Mutations in a minibinder against D,D-heptose 1,7-bisphosphate phosphatase

The binder covered an exposed strand, its flanking helices and nearby loops on D,D-heptose 1,7-bisphosphate phosphatase from Eubacteriales. All structures and changes in binding described here were predicted, not measured.

Target sequence: MKAAFLDRDGTIIRDYPDALWASVSYPEFLPGAIDALKLLRRKGYHIIVVTNQYLIGEGLLSFEQYSAFSRRFEQALRLQGLAVPDIFYCPHARGAGCACCKPAPGLIHQALQMYPQIALSASIVVGDSTGDEGLAAAFSLDFYGIGFTPSRGRPVASLWEAAQLAP

Starting binder, 77 residues: MREQRRRNAARLRELADQYRRIGVPVELSIDRDDASLAIGDPRNDMFVSLGIDHDADSAADVIANIERVLARLRRQQ

This is the structural model for those sequences.
């Protein structure tokens, strides 16, 4: 089993400033994101979302607010004909020293607990930040950086471009 | 497949109840075609939302993996 570990905000859906997230009710998919997810599945990738959700630990979103938005995200994918992905998230405030806030490795360790058959050597990471780059580096995974030139990996304009380049 | 969906839904409801009994925040949503289980457990650094097509052949394996994780959490109590 090979996996595509995908950031959510700025990769699949539109990101927002921290102060605005509590007022965002529905996901807005980025251009080409749905087609990218379909292409990655057609290439045999198991889709796994790995996301830092520090607003929970910082008290700007409750766990219940996060869960409701995440459920709308899942339902929006289903309405587009996609199976709902697994979502591993870090709820801790920035600077908490947790094991799961990207670039720390914990979210991929959790995925491996759930799916021990993941072949990391055939797996990829896609994201729009150095946190995603660092997570990929911790496991020597191929990395596609959206909207920046990573120190290690390939720069891409979108998740769609990453999906086209993925093997 | 109607009977398999019913069995999988019942397993998911029992899992959610088991997590709630040990004080873990859990959100469960079950539709006809799929389910979503969101678990927030700070004691084990596990914060996951799982999309489960409980009608799919693979649904039983995903549920079994969740059961193994829950059993580990209970041993740590």
């Amino acid at each position: 089993m090979k996996a595509a570990f995908l950031d959510r905000d700025g990769t699949i859906i539109r990101d927002y400033p921290d102060a605005l997230w509590a007022s965002v009710s529905y996901p807005e998919f980025l251009p080409g994101a749905i087609d990218a997810l379909k292409l990655l599945r057609r290439k045999g990738y198991h889709i796994i979302v790995v996301t830092n959700q520090y607003l929970i630990g910082e008290g700007l979103l409750s766990f219940e607010q996060y869960s409701a938005f995440s459920r709308r995200f899942e339902q929006a994918l289903r309405l587009q004909g996609l199976a709902v992905p697994d979502i591993f998230y870090c709820p801790h405030a920035r600077g908490a020293g947790c094991a799961c806030c990207k670039p720390a490795p914990g979210l991929i360790h959790q995925a491996l607990q759930m799916y021990p058959q993941i072949a990391l050597s055939a797996s990829i990471v896609v994201g729009d930040s150095t946190g995603d780059e660092g997570l990929a580096a911790a496991f020597s995974l191929d990395f596609y950086g959206i909207g920046f030139t990573p120190s290690r990996g390939r720069p891409v304009a979108s998740l769609w471009e990453a999906a086209q380049l993925a093997p | 497949m109607r009977e398999q969906r019913r069995r999988n839904a019942a397993r998911l409801r029992e899992l959610a109840d088991q997590y709630r009994r040990i004080g873990v925040p859990v959100e469960l949503s079950i539709d006809r075609d799929d389910a979503s289980l969101a678990i927030g457990d700070p004691r084990n650094d596990m914060f996951v939302s799982l999309g489960i097509d409980h009608d799919a052949d693979s649904a039983a394996d995903v549920i079994a993996n969740i059961e193994r994780v829950l059993a580990r959490l209970r041993r740590q109590q």

The binder's third strand paired with the target backbone at Ile87 and Tyr89. Its first two strands faced the target helix bearing Phe63, Arg71, Glu74 and Arg78, and its second helix rested against target Met114. Each variant was built on and compared with the baseline, the best design up to that point.

1. Alanine in place of Ser36 was combined with arginine in place of Ile39, both in the second strand. Ser36 had hydrogen-bonded to target Glu74, and Ile39 had grazed target Phe63 and Tyr89. The predicted verdict was a greatly impaired binder, and the starting design was retained. The variant could not be placed reliably on the target. The lost hydroxyl or the charge at a hydrophobic position may have been responsible.

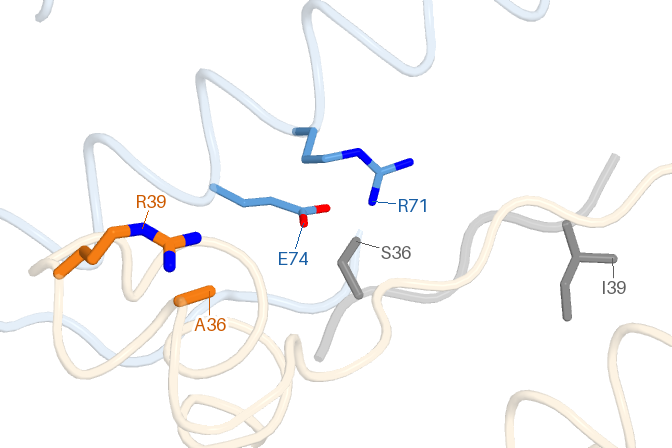
Alanine in place of Ser36 and arginine in place of Ile39, overlaid on the earlier pose, with old side chains gray, new ones orange, and target Arg71 and Glu74 blue. Here and below, any dashes link polar atoms that lie close in one sampled model; a bond that most other predictions lack is treated as absent in the text.

2. Isoleucine was put in place of Leu28, a first-strand residue with no persistent target contact. Modelling indicated a weaker interface, and the mutation was dropped. The binding position became uncertain, so contacts offered no explanation; the different branching may have disturbed the binder's own packing.

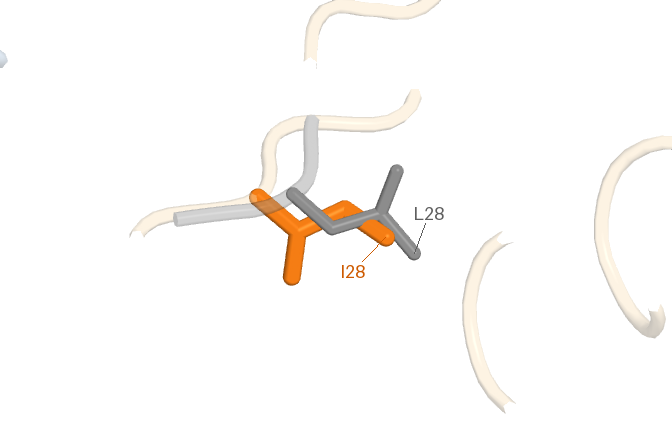
Isoleucine in place of Leu28, with no target residue near enough to show.

3. Lysine in place of Pro25 accompanied alanine in place of Gly40. Pro25, in the first strand, had rested on target Phe63, while Gly40, in the second, had only brushed Phe63 and Tyr89. Predicted affinity improved, and this variant became the baseline. Both new residues and binder Ala38 lay against Phe63, although binder Ser49 lost a hydrogen bond to target Glu74. Fuller coverage of the aromatic ring or more regular strands may have helped, but neither mutation could be credited alone.

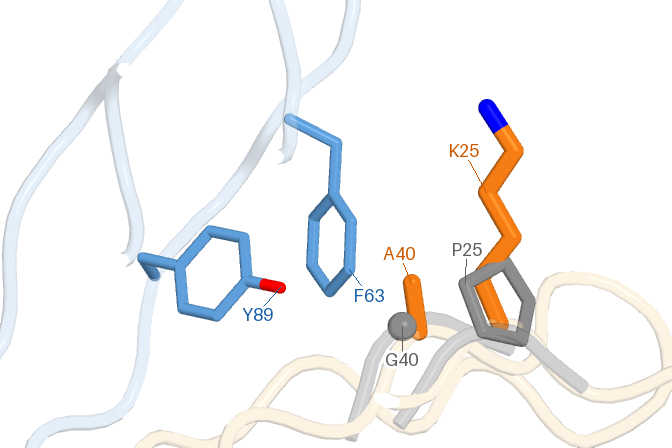
Lysine in place of Pro25 and alanine in place of Gly40, with target Phe63 and Tyr89.

4. Isoleucine was put in place of Val48, which lay against target Phe88 from the third strand. The variant was predicted to perform on par with the baseline and was not kept. Ile48 retained Phe88 and reached target Met114, whose backbone accepted a hydrogen bond from binder Arg68. These additions apparently contributed little.

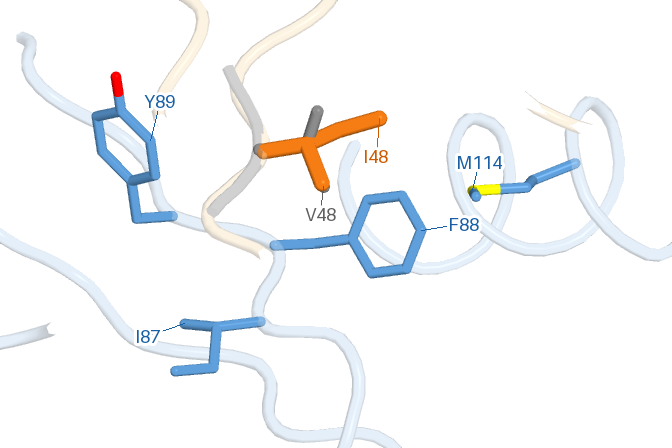
Isoleucine in place of Val48, with target Phe88 and Met114.

5. Isoleucine was put in place of Leu50, a third-strand residue in contact with target Asp86. Computed binding was essentially unaffected, and the baseline stood. Ile50 met target Met114 instead of Asp86, perhaps an even exchange between similarly hydrophobic side chains.

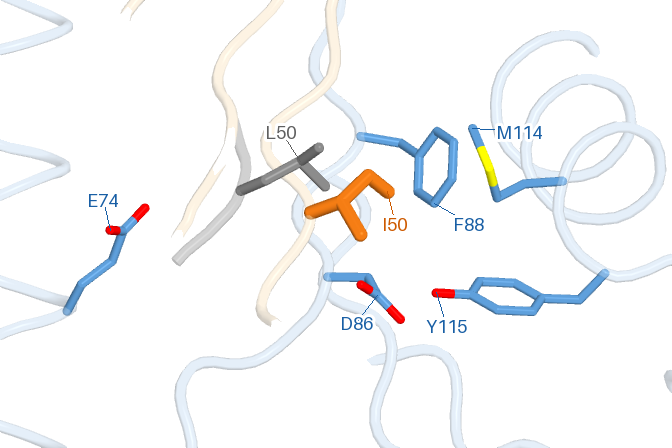
Isoleucine in place of Leu50, with target Asp86 and Met114.

6. Glutamate in place of Asp33 was paired with isoleucine in place of Val48. Asp33 had skimmed target Arg78 from a loop, and Val48 had contacted target Phe88. The modelled verdict was a roughly equivalent binder, and neither mutation was retained. Glu33 remained marginal to Arg78 and Ile48 again reached target Met114, suggesting little value in an extra carbon at either position.

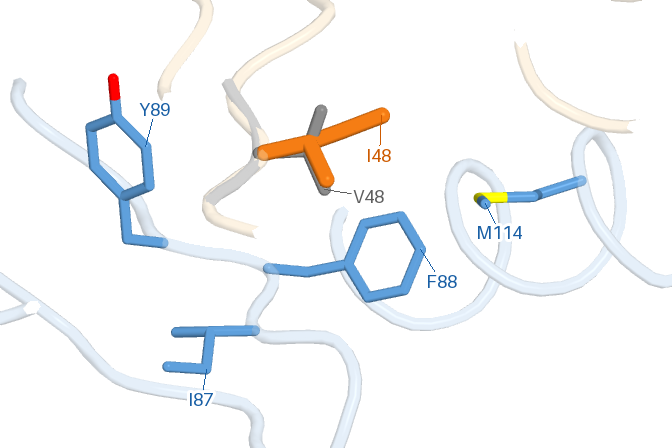
Isoleucine in place of Val48, with target Ile87, Phe88, Tyr89 and Met114.

7. Valine was put in place of Ser49, which had paired through its backbone with target Ile87. Modelling indicated a much stronger interface, and the variant became the baseline. Val49 kept the pairing and nestled against target Ser70, Ile87 and Tyr89. Elsewhere, binder Asp33 gained a salt bridge to target Arg78, and binder Met46 reached target Gln113. Valine favors strands, and it probably filled this largely hydrophobic spot better than a serine that had lost its bond to Glu74.

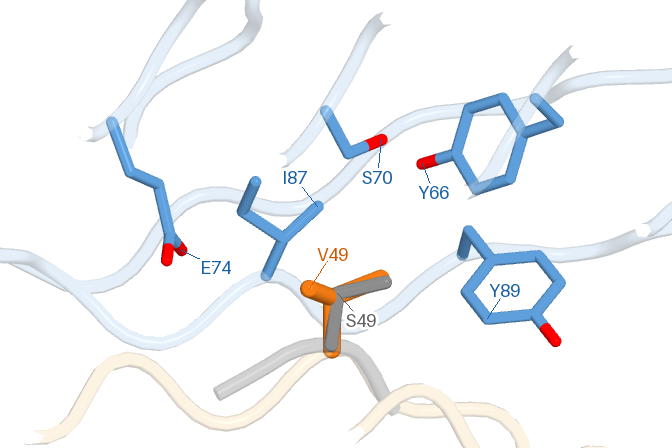
Valine in place of Ser49, with target Ser70, Ile87 and Tyr89.

8. Phenylalanine in place of Ala38 came with tryptophan in place of Phe47. Ala38 had touched target Phe63; Phe47, in the third strand, had lain against target Tyr89, Pro91 and His92. Predicted affinity declined sharply, and both mutations were discarded. Phe38 additionally reached target Tyr66, Ser67 and Tyr89, and Trp47 reached Cys100, but binder Glu27 lost packing against the target helix and binder Arg72 lost a hydrogen bond to target Gln113. Either larger ring may have crowded a close fit.

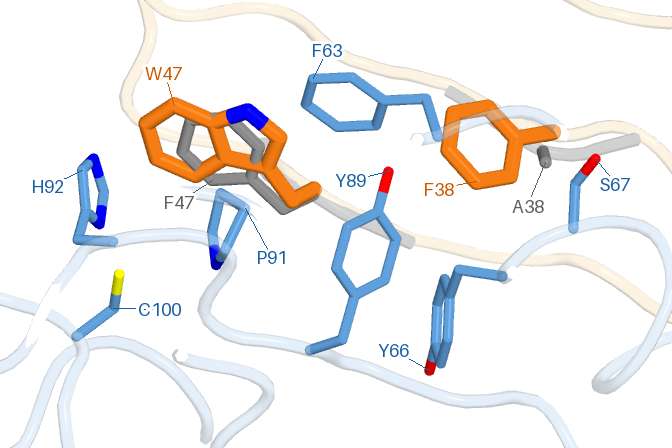
Phenylalanine in place of Ala38 and tryptophan in place of Phe47, with target Phe63, Tyr66, Tyr89 and His92.

9. Aspartate was put in place of Ser29, a first-strand residue that touched and hydrogen-bonded to target Arg71. The variant's computed performance was about level with the baseline, which was retained. Asp29 and binder Asp34 both formed salt bridges with Arg71. Trading one exposed polar interaction for another plausibly brought little net gain.

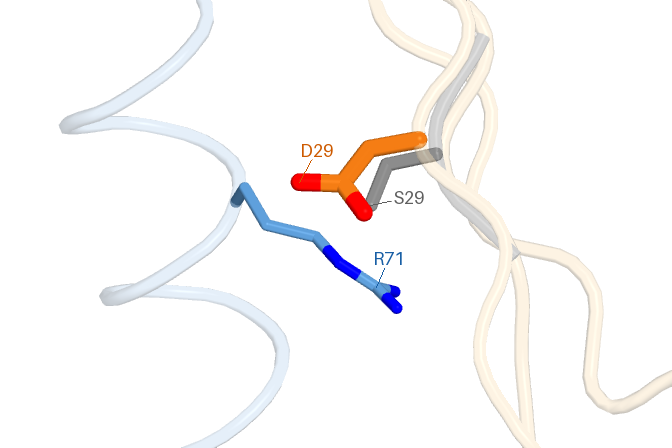
Aspartate in place of Ser29, with target Arg71.

10. Tyrosine in place of Val26 was combined with arginine in place of Leu50. Val26, in the first strand, had scarcely met target Phe63, whereas Leu50 now contacted target Asp86 and Met114. Predicted binding suffered severely, and the variant was set aside. No dependable bound arrangement emerged. Arginine may have been poorly accommodated beside Met114, or tyrosine may have disrupted the fold.

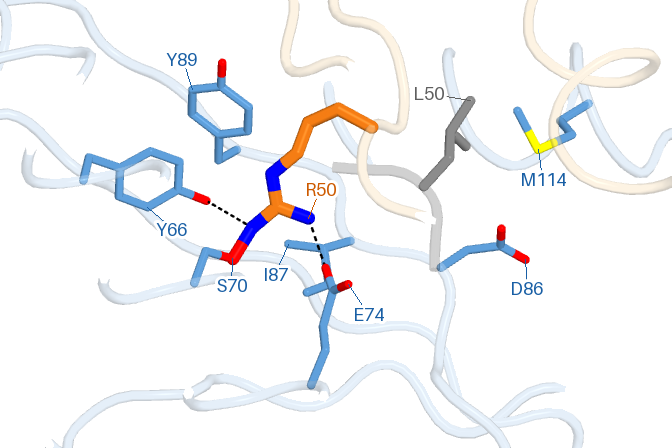
Arginine in place of Leu50, with target Glu74, Asp86 and Met114.

11. Leucine was put in place of Met46, which had touched target Phe88, Gln110 and Gln113 from the third strand. The predicted verdict was an improved binder, and it became the baseline. Leu46 contacted only Gln110. Farther away, binder Ser29 and Asp34 gained polar interactions with target Arg71, while binder Asp33 lost its salt bridge. The local contacts did not explain the gain; leucine may have let the sheet settle more favorably.

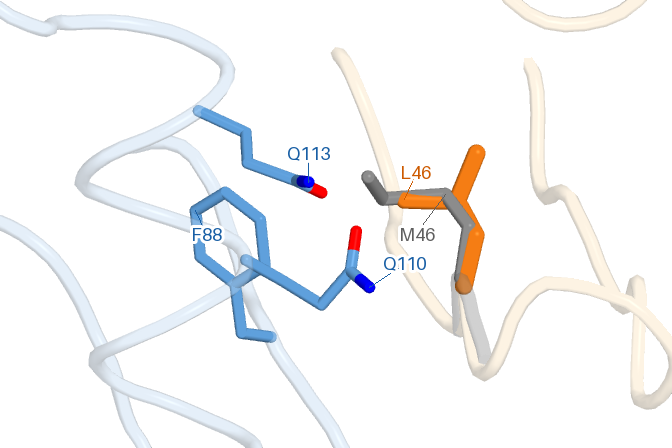
Leucine in place of Met46, with target Phe88, Gln110 and Gln113.

12. Asparagine in place of Ile39 accompanied glutamine in place of Leu50. The Ile39 backbone had hydrogen-bonded to target Tyr89, and Leu50 had rested against target Asp86 and Met114. Modelling indicated a much weaker interface, and the baseline was unchanged. The variant had no reliable placement. Making these hydrophobic strand residues polar may have undermined the fold or the interface, though their effects were not separated.

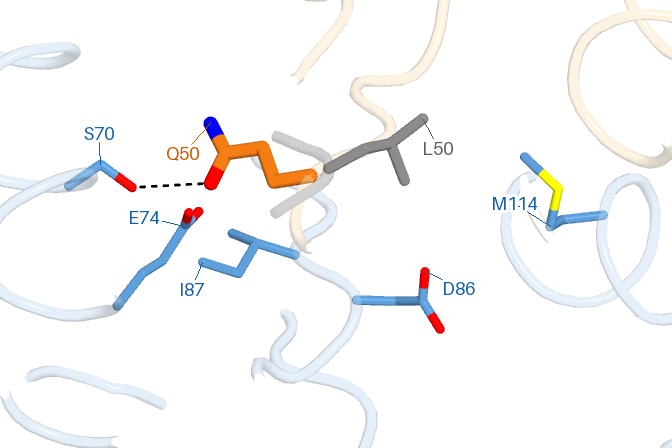
Glutamine in place of Leu50, with target Asp86, Ile87 and Met114.

13. Aspartate in place of Ser29 was paired with histidine in place of Phe47. Ser29 had engaged target Arg71, and Phe47 had spanned target Tyr89, Pro91, His92 and Cys100. Expected affinity declined, and the pair was dropped. Asp29 again formed a salt bridge with Arg71, while His47 lost His92 and Cys100, and binder Asp34 lost its salt bridge to target Arg78. Histidine was the likelier cause, since Asp29 alone had been neutral on an earlier baseline.

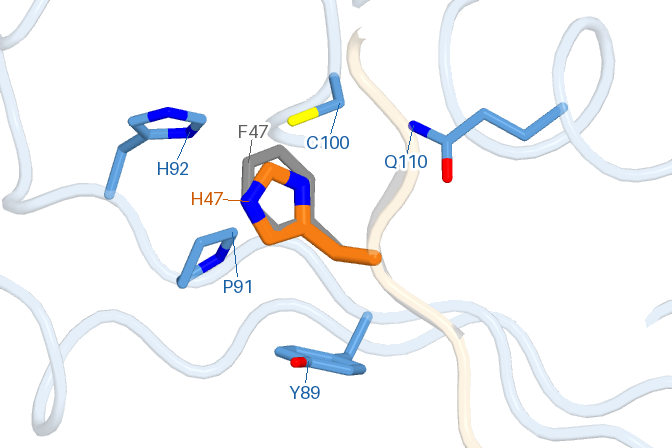
Histidine in place of Phe47, with target Tyr89, Pro91, His92 and Cys100.

14. Histidine alone was put in place of Phe47, whose ring had covered that same target patch. The variant was predicted to perform far worse than the baseline and was rejected. His47 kept the backbone pairing with target Tyr89 and gained a backbone hydrogen bond to target Gln110, but again lost His92 and Cys100. The smaller, more polar ring probably covered the patch poorly.

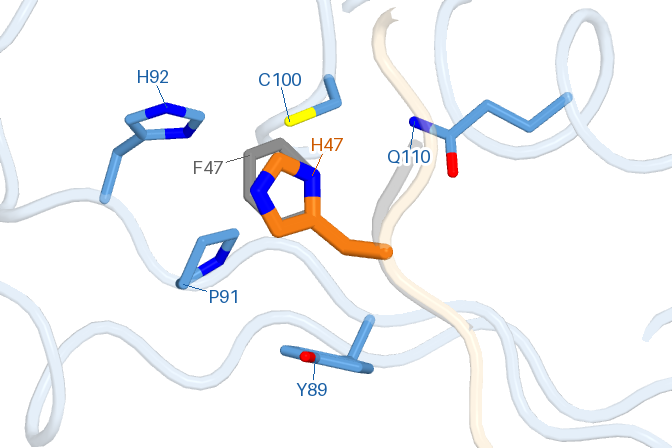
Histidine in place of Phe47, with target Tyr89, His92, Cys100 and Gln110.

15. Isoleucine was put in place of Lys25, which had leaned on target Phe63. Modelled binding was largely unaffected, and lysine stayed. Ile25 made the same contact, suggesting that the position's hydrocarbon mattered more than its charge.

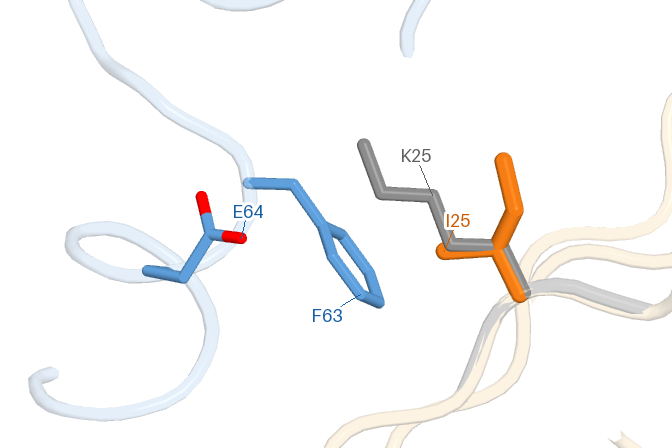
Isoleucine in place of Lys25, with target Phe63 and Glu64.

16. Glutamate in place of Asp31 came with histidine in place of Phe47. From a loop, Asp31 had formed a salt bridge with target Arg71 and a hydrogen bond with Gln75; Phe47 had covered target Tyr89, Pro91, His92 and Cys100. The computed verdict was an impaired binder, and neither mutation was kept. Glu31 lost the salt bridge and only grazed Gln75, and His47 again missed His92 and Cys100. Histidine could account for the decline, but the contacts did not explain why it fared worse alone than in either pair.

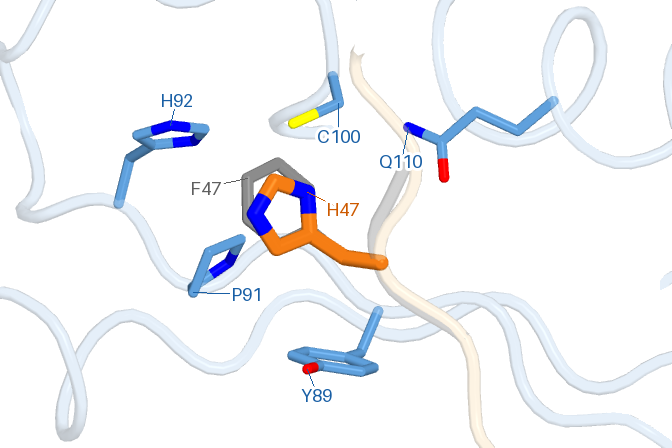
Histidine in place of Phe47, with target Tyr89, Pro91 and His92.

The best design overall was variant 11, which was predicted to bind far better than the start, with a confidently modelled interface. It carried lysine in place of Pro25, alanine in place of Gly40, leucine in place of Met46 and valine in place of Ser49.

Final binder: MREQRRRNAARLRELADQYRRIGVKVELSIDRDDASLAIADPRNDLFVVLGIDHDADSAADVIANIERVLARLRRQQ

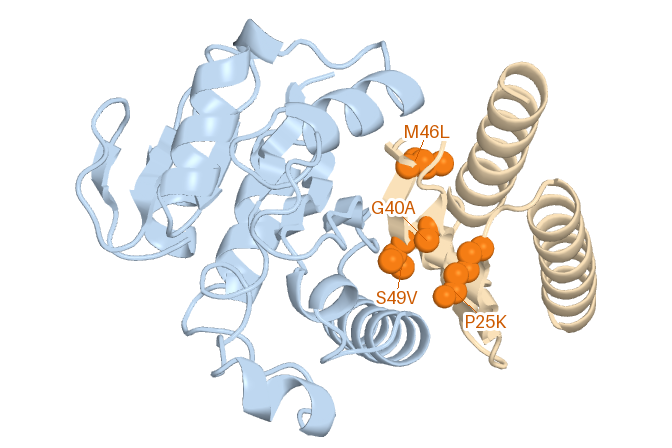
The whole final complex, with the target pale blue, the binder pale orange and the side chains that differ from the start as orange spheres.

The predictions favored an interface built on the binder's third strand, paired with target Ile87 and Tyr89. The clearest preferences were for hydrophobic, branched valine over serine at position 49, and for phenylalanine over histidine at 47. Leucine was preferred to methionine at 46, while Val48 and Leu50 each tolerated isoleucine. Around target Phe63, the favored design had small alanines at 38 and 40, with lysine or isoleucine serving about equally at 25. Binder Asp31 and Asp34 complemented target Arg71, Gln75 and Arg78, and a further acid at 29 brought no clear benefit. The predictions disfavored isoleucine at 28 and, on the evidence of paired mutations only, larger rings at 38 and 47 together and polar or charged side chains at 39 and 50.